# Designing an antibody against a Halobacteriales transcription regulator

The target is a transcription regulator from Halobacteriales, an order of salt-loving archaea. Its binding site spans helices, strands and nearby loops, and the binder is an antibody Fv with a heavy and a light chain.

Target sequence: MSEERDPDVVFEALCSNHAREILVAAEDEPRSARSLAERCGTSLPTVYRRVNALVEQDLLEEVVRVADDGNHYTLYVSNLETIRLDVERTGFSATVRLKRDIVDRFGAFWRDLGDRPEEVGRTR

Starting design: VH: EVQLVESGGGLVQPGGSLRLSCAASGFTFSDYAMNWVRQAPGKGLEWVGQIMSKAYGGTTHYAESVKGRFTISRDDSKNSLYLQMNSLKTEDTAVYYCAREGIYPPGVLDYWGQGTTVTVSS VL: DIVMTQTPLSLSVTPGQPASISCKSSQSDSESWFHRLINWVLQKPGQSPQRLIYEASYRFSGVPDRFSGSGSGTDFTLKISRVEAEDVGVYYCMQGLEPMTFGQGTKLEIK

Modelled complex:
């Protein structure tokens, strides 16, 4: 379902080249912060700032899993399907469509996490 | 079980050189960034440097106090981490620890070796 | 370099009583993300450092639940709800950005 959003908030969330790159890099599978930093050619502080902003806007999802060894793993996955921007008499309007059900999209990945935790952050 | 075993410590004169080794086992060594951390007698922990995994370019970073004098390298075929120390100073006297850096999250030193002692003394 | 400042530097605790260690960072732009890079390690007498807490608040597997970490922004805290004899040693906070830096350490003793 599409949701109406404040267009200025949408513009602000996506103004960074790194924010847009993160959304693309996390589209095909869940990724760690280090994997995002490497794939986007940026630093961990920049990645964490951008993912926090994107998660706040529901454009990116932070997924936390406890592996079989009892340790917690934090991964990020893109939740954004489309953004529609319309020019109207009163200004811009923005509509955001989010992807469905992250569990279904990456079910096999989630089942494997406990078995191979060291490989989660290495996807190219 | 993850194991890290340092070796190569000893007594050396100021201006001398020494090479430390760290033998790794119990994990896929090539997947992990590796770090050296030292501890001077009666003092706290001081990070010396890191080497990233080959997947992330094998890039090295160093503490300012050792930059230009120390070189970190790795040999993934031997599951080994190295620290070449040149132009040694008395303030380099410490126990040197090999430490593995975690992946999820990054920036965590999750396993440590037993340490090897370097004494720089005239 | 990011400076990590621990207080107190020494702590003497009666067995069964709580302990609290503070760690403050010089990092000025850290409010919503820096905690993900905050770790605590313990060095028991005569031993090498060992992992305790990652991401400021998560315990590593095998760490007793009497240990807890908290904090955000620039201020972080390690608490032990009931100190036991095996908890003696030096506790270090550290931050994981290059160059990694440690606090001065807090020596915990049983009185």
């Amino acid at each position: 379902m599409s949701e109406e959003r404040d267009p200025d908030v949408v513009f602000e969330a996506l103004c960074s080249n790194h924010a847009r790159e993160i959304l693309v890099a996390a589209e095909d599978e869940p990724r760690s912060a280090r994997s995002l930093a490497e794939r986007c050619g940026t630093s961990l502080p920049t990645v964490y700032r951008r993912v926090n902003a994107l998660v706040e806007q529901d454009l990116l999802e932070e997924v936390v899993r406890v592996a079989d060894d009892g340790n917690h793993y934090t991964l990020y996955v893109s939740n954004l399907e489309t953004i529609r921007l319309d020019v109207e008499r009163t200004g811009f309007s923005a509509t955001v469509r989010l992807k469905r059900d992250i569990v279904d999209r990456f079910g096999a990945f989630w089942r494997d996490l406990g078995d191979r935790p060291e490989e989660v952050g290495r996807t190219r | 079980e993850v194991q890290l075993v340092e070796s190569g410590g000893g007594l050396v004169q100021p201006g001398g050189s020494l090479r430390l080794s760290c033998a790794a086992s119990g994990f896929t060594f090539s997947d992990y960034a590796m770090n050296w951390v030292r501890q001077a007698p009666g003092k706290g922990l001081e990070w010396v440097g890191q080497i990233m995994s080959k997947a992330y370019g094998g890039t090295t970073h160093y503490a300012e106090s050792v930059k230009g004098r120390f070189t970190i390298s790795r040999d993934d075929s031997k599951n080994s981490l190295y620290l070449q120390m040149n132009s040694l100073k008395t303030e380099d006297t410490a126990v040197y620890y090999c430490a593995r850096e975690g992946i999820y999250p990054p920036g965590v030193l999750d396993y440590w070796g037993q340490g090897t002692t370097v004494t720089v003394s005239s | 370099d990011i400076v990590m400042t621990q207080t107190p530097l020494s702590l003497s605790v009666t067995p069964g009583q709580p302990a609290s260690i503070s760690c403050k960072s010089s990092q000025s732009d850290s409010e919503s993300w820096f905690h993900r890079l905050i770790n605590w390690v313990l060095q028991k007498p005569g031993q090498s450092p060992q992992r305790l807490i990652y991401e400021a608040s998560y315990r590593f597997s095998g760490v007793p639940d009497r240990f807890s970490g908290s904090g955000s922004g620039t201020d972080f805290t390690l608490k032990i709800s009931r100190v036991e004899a095996e908890d003696v040693g030096v506790y270090y906070c550290m931050q994981g950005l290059e160059p990694m830096t440690f606090g001065q350490g807090t020596k915990l003793e049983i009185k």

Residues are numbered sequentially along each chain, not by an antibody convention. All structures and binding outcomes here are computed predictions, not measurements. Each variant is compared with the parent, meaning the best design so far.

## Around the target's helices

What does heavy P106D, in CDR-H3, do to binding?

Prediction: It is predicted to impair binding. The proline rests against target R34 and L44, whereas the aspartate variant cannot be placed reliably on the target. Although aspartate could in principle pair with the arginine, the rigid, nonpolar ring probably matters more here.

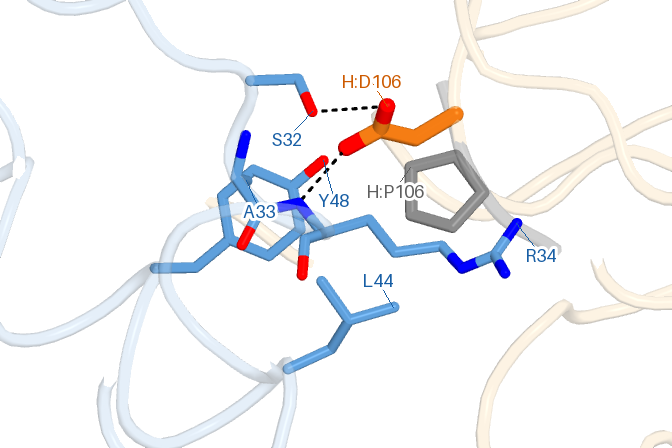
Heavy P106D is shown with target R34, L44 and Y48, with the old side chain in gray, the new one in orange and target residues in blue. The close-ups each come from a single predicted structure, whose polar contacts are dashed; the text counts only contacts that most of the models share.

How does light L97Y, in CDR-L3, compare with the parent?

Prediction: This variant is a poorer predicted binder. Leucine makes nonpolar contact with target L44 and P45. With tyrosine, no dependable arrangement of the complex emerges, perhaps because the larger ring does not fit.

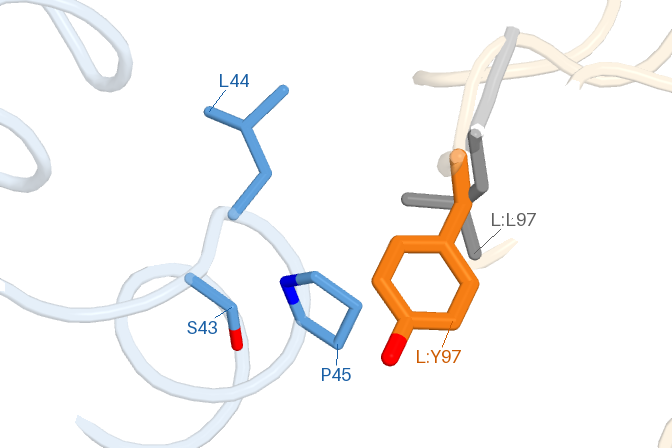
Light L97Y is shown with target S43, L44 and P45.

What follows from heavy Y56W, in CDR-H2?

Prediction: Predicted binding is about the same, so the parent stays. The binder shifts, but tryptophan lies against target E38 as tyrosine does. Either aromatic ring seems able to supply this contact.

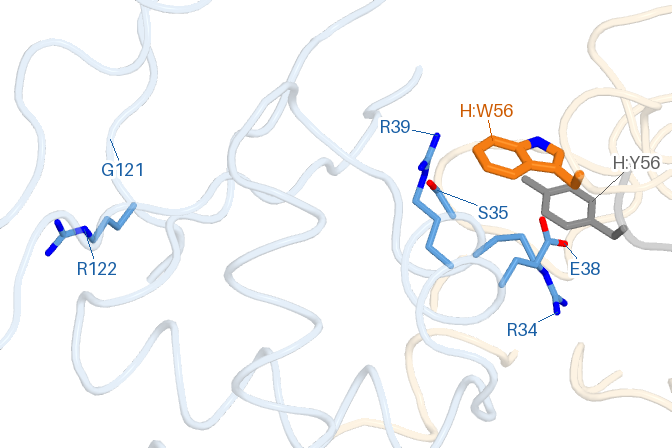
Heavy Y56W appears with target R34, S35, E38 and R39.

Does light D29L, in CDR-L1, alter the complex?

Prediction: It is predicted to destabilize the complex. Aspartate only grazes target R49, yet the leucine variant has no trustworthy placement. So slight a contact does not explain the result, though the negative charge may complement the arginine or help shape the loop.

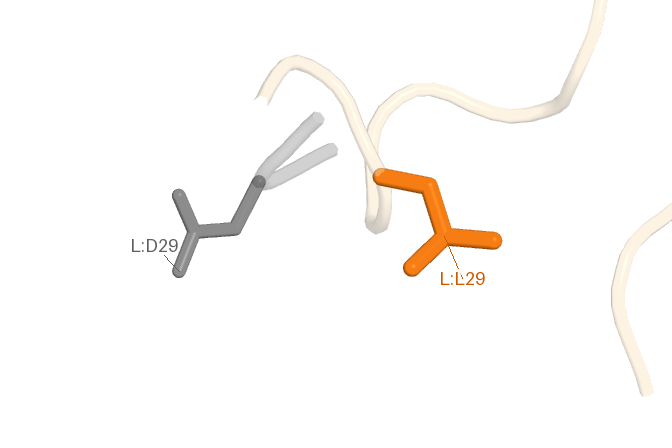
Light D29L is shown with the old binder laid onto the new pose.

How does light L97I fare?

Prediction: It is a comparable predicted binder and is not kept. Isoleucine retains the contact with target P45 and gives up L44, while light E98 gains a salt bridge to target R34. Taken with the tyrosine variant, this suggests that a medium-sized aliphatic side chain suits the position.

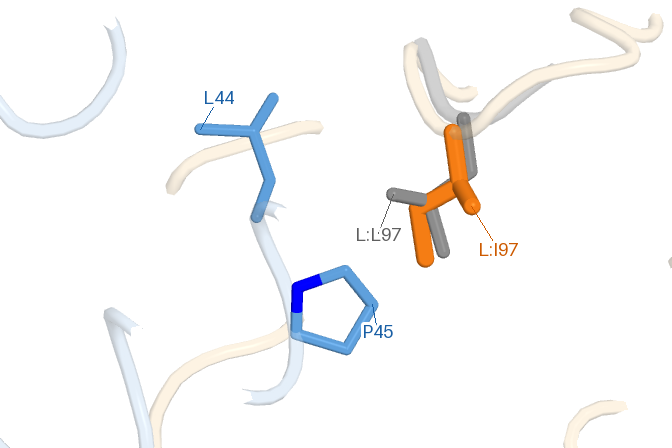
Light L97I is drawn beside target L44 and P45.

## Along the target's strands

What is the effect of light S61V, in the framework?

Prediction: Predicted binding is essentially unchanged, and serine stays. Valine cannot make serine's hydrogen bond to the backbone of target D69, but it nestles against target D69, G70 and N71. The bond from its own backbone to target N71 persists. The added packing may offset the lost polar contact.

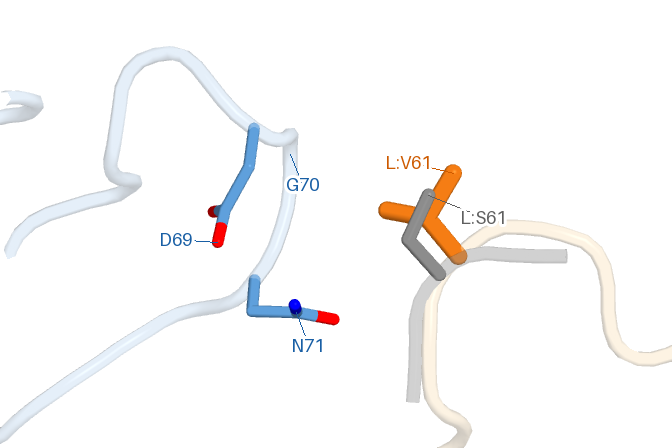
Light S61V is shown with target D69, G70 and N71.

What happens with heavy P105N, in CDR-H3?

Prediction: Predicted binding is far stronger, and this variant becomes the parent. Proline has no lasting contact with the target, whereas asparagine hydrogen-bonds to the backbone of target H72, and the binder settles into a different position. The amide plausibly anchors the loop to the strand, although release from proline's backbone constraint may also contribute.

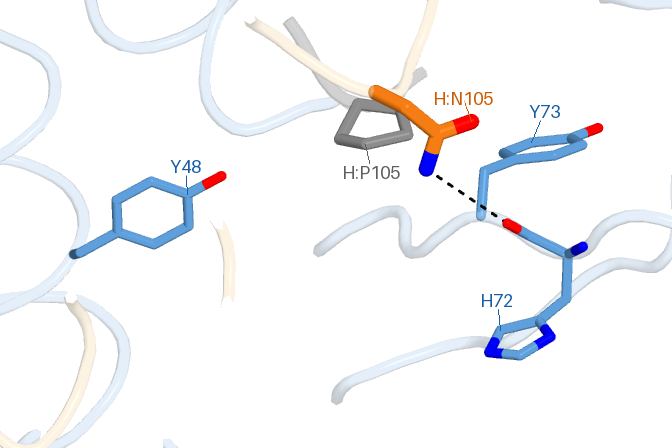
Heavy P105N appears with target Y48, H72 and Y73.

How does light Y54F, in CDR-L2, compare with this parent?

Prediction: The change is predicted to impair binding. Both rings sit against target N71 and H72, but only tyrosine hydrogen-bonds to the backbone and side chain of H72. Since the residues differ by just a hydroxyl, that bonding is the likely reason.

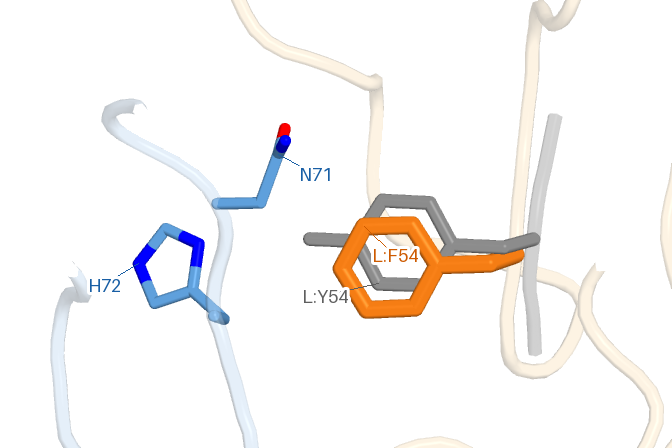
Light Y54F is drawn beside target N71 and H72.

What does the framework change light R36H do?

Prediction: It gives a poorer predicted binder. Histidine keeps the packing against target Y48 and adds a hydrogen bond to target N52, but arginine's salt bridge to target E62 disappears. The binder also moves: light S32 now bonds to target N52 through its backbone instead of its side chain, and light S61 loses its backbone bond to target N71. A shorter, mostly neutral side chain apparently cannot replace arginine's reach and charge.

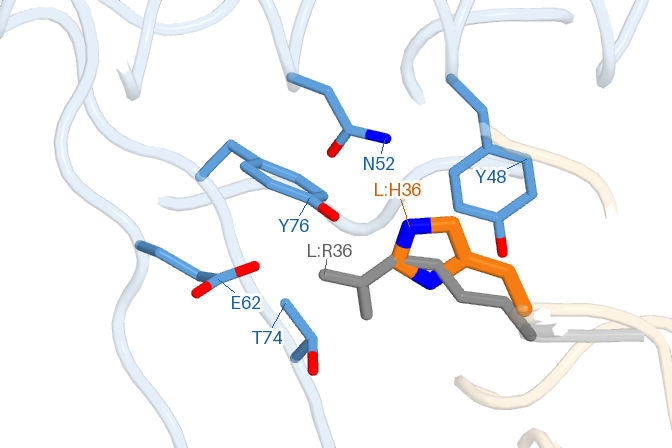
Light R36H is shown with target Y48, N52, E62 and T74.

How does the complex respond to heavy N105L?

Prediction: Predicted binding is weaker. Leucine leans on target Y73 but cannot form asparagine's hydrogen bond to the backbone of target H72. Both proline and leucine fall short of asparagine, which suggests that the polar contact matters beyond simply removing proline.

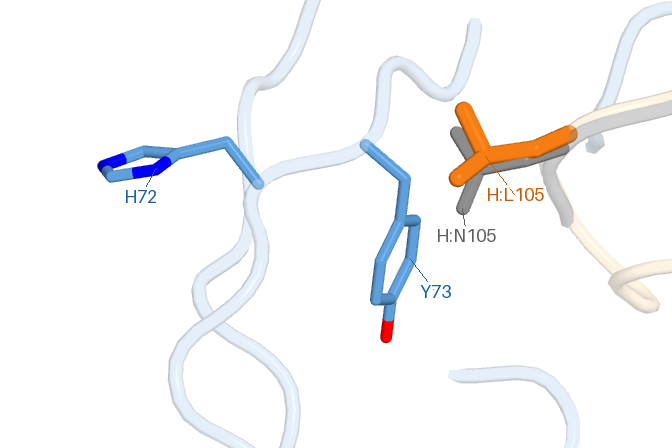
Heavy N105L appears with target H72 and Y73.

Does reversing a framework charge with light R59E matter?

Prediction: Predicted binding stays level, and the change is not adopted. Either side chain merely brushes target N71, so charge seems unimportant at this position. Heavy N105 picks up packing against target Y73 without evident benefit.

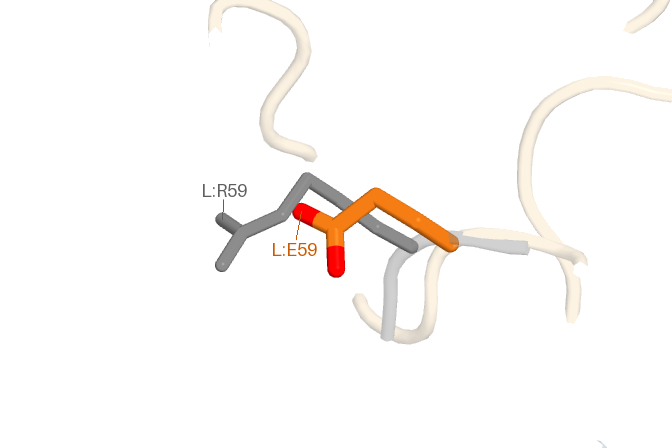
Light R59E is shown in close-up.

## Within CDR-H3

What comes of heavy G102L?

Prediction: It is predicted to improve binding and joins heavy P105N in the parent. Glycine makes no consistent contact, and leucine only skims target N71, so direct contact explains little. Elsewhere, light R36 gains a hydrogen bond to target T74 and heavy N105 packs against target Y73, while light S61 loses its hydrogen bonds to target D69 and N71. Replacing flexible glycine may steady the loop and adjust the wider interface.

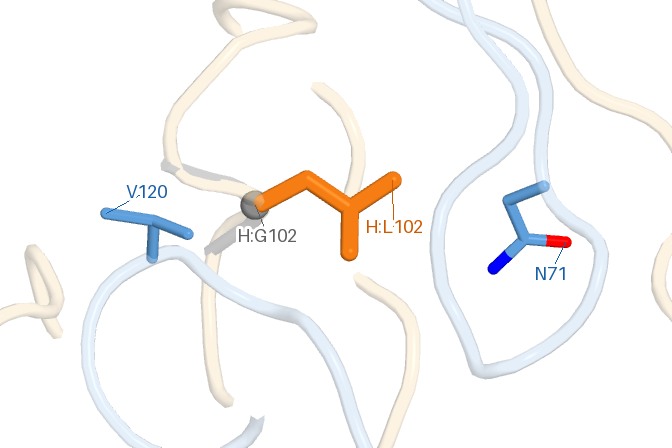
Heavy G102L is drawn with target N71 and V120.

Where does heavy I103L stand against the parent?

Prediction: The two are similar predicted binders, so isoleucine remains. It lies just within reach of target R34 and E119, while leucine holds no persistent contact. Light Y54 gains a hydrogen bond to the side chain of target H72, with no net effect. Heavy position 103 appears to contribute little directly.

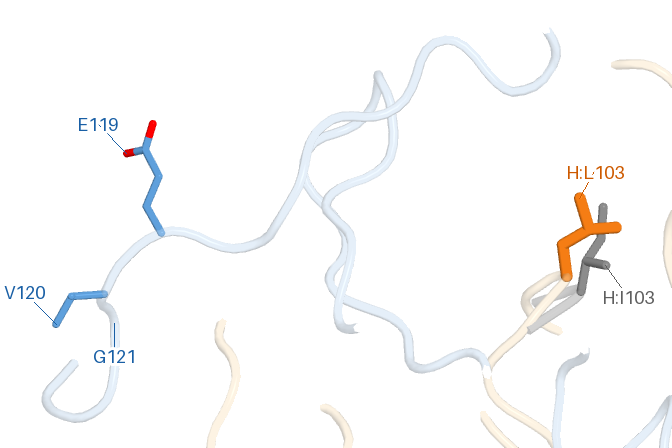
Heavy I103L is shown with target E119, V120 and G121.

What is the result of heavy Y104H?

Prediction: It is predicted neither to stabilize nor to destabilize the complex, and tyrosine is retained. Histidine meets target Y73 as tyrosine does, so a smaller aromatic ring seems sufficient.

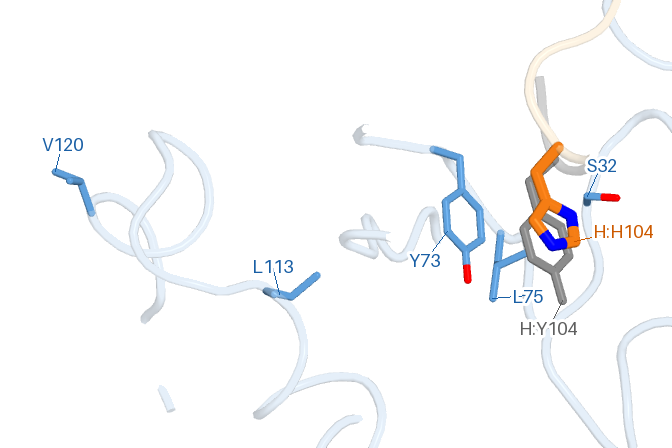
Heavy Y104H appears with target S32, Y73, L75 and V120.

## The whole interface

The best design carries heavy G102L/P105N. It is a far better predicted binder than the starting design, and its interface is modelled with moderate confidence.

Final design: VH: EVQLVESGGGLVQPGGSLRLSCAASGFTFSDYAMNWVRQAPGKGLEWVGQIMSKAYGGTTHYAESVKGRFTISRDDSKNSLYLQMNSLKTEDTAVYYCARELIYNPGVLDYWGQGTTVTVSS VL: DIVMTQTPLSLSVTPGQPASISCKSSQSDSESWFHRLINWVLQKPGQSPQRLIYEASYRFSGVPDRFSGSGSGTDFTLKISRVEAEDVGVYYCMQGLEPMTFGQGTKLEIK

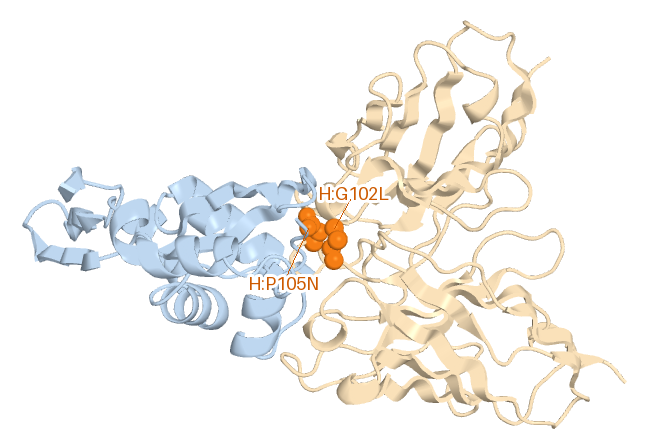
The whole final complex shows the target in pale blue, the binder in pale orange and the heavy G102L/P105N side chains as orange spheres.

Along the target's strands, the predictions favor specific polar groups: asparagine at heavy 105 and tyrosine at light 54 to bond with the backbone of target H72, and arginine at light 36 to reach target E62 and T74. They also prefer leucine to glycine at heavy 102, probably for an indirect reason.

At the helices, they favor proline at heavy 106 against target R34 and L44, and a medium aliphatic side chain at light 97 against target P45. The final model also pairs heavy E101 with target R34 and light E31 with target R49, and sets light W33 against target P45, Y48 and R49, though no variant tests these positions. Heavy 56 and 104 each tolerate another aromatic ring, and heavy 103, light 59 and light 61 accept the changes tried without predicted gain.

The predictions argue against removing the polar groups at heavy 105 or light 54, giving up the salt bridge at light 36, placing aspartate at heavy 106, enlarging light 97 to tyrosine, or replacing light D29 with leucine.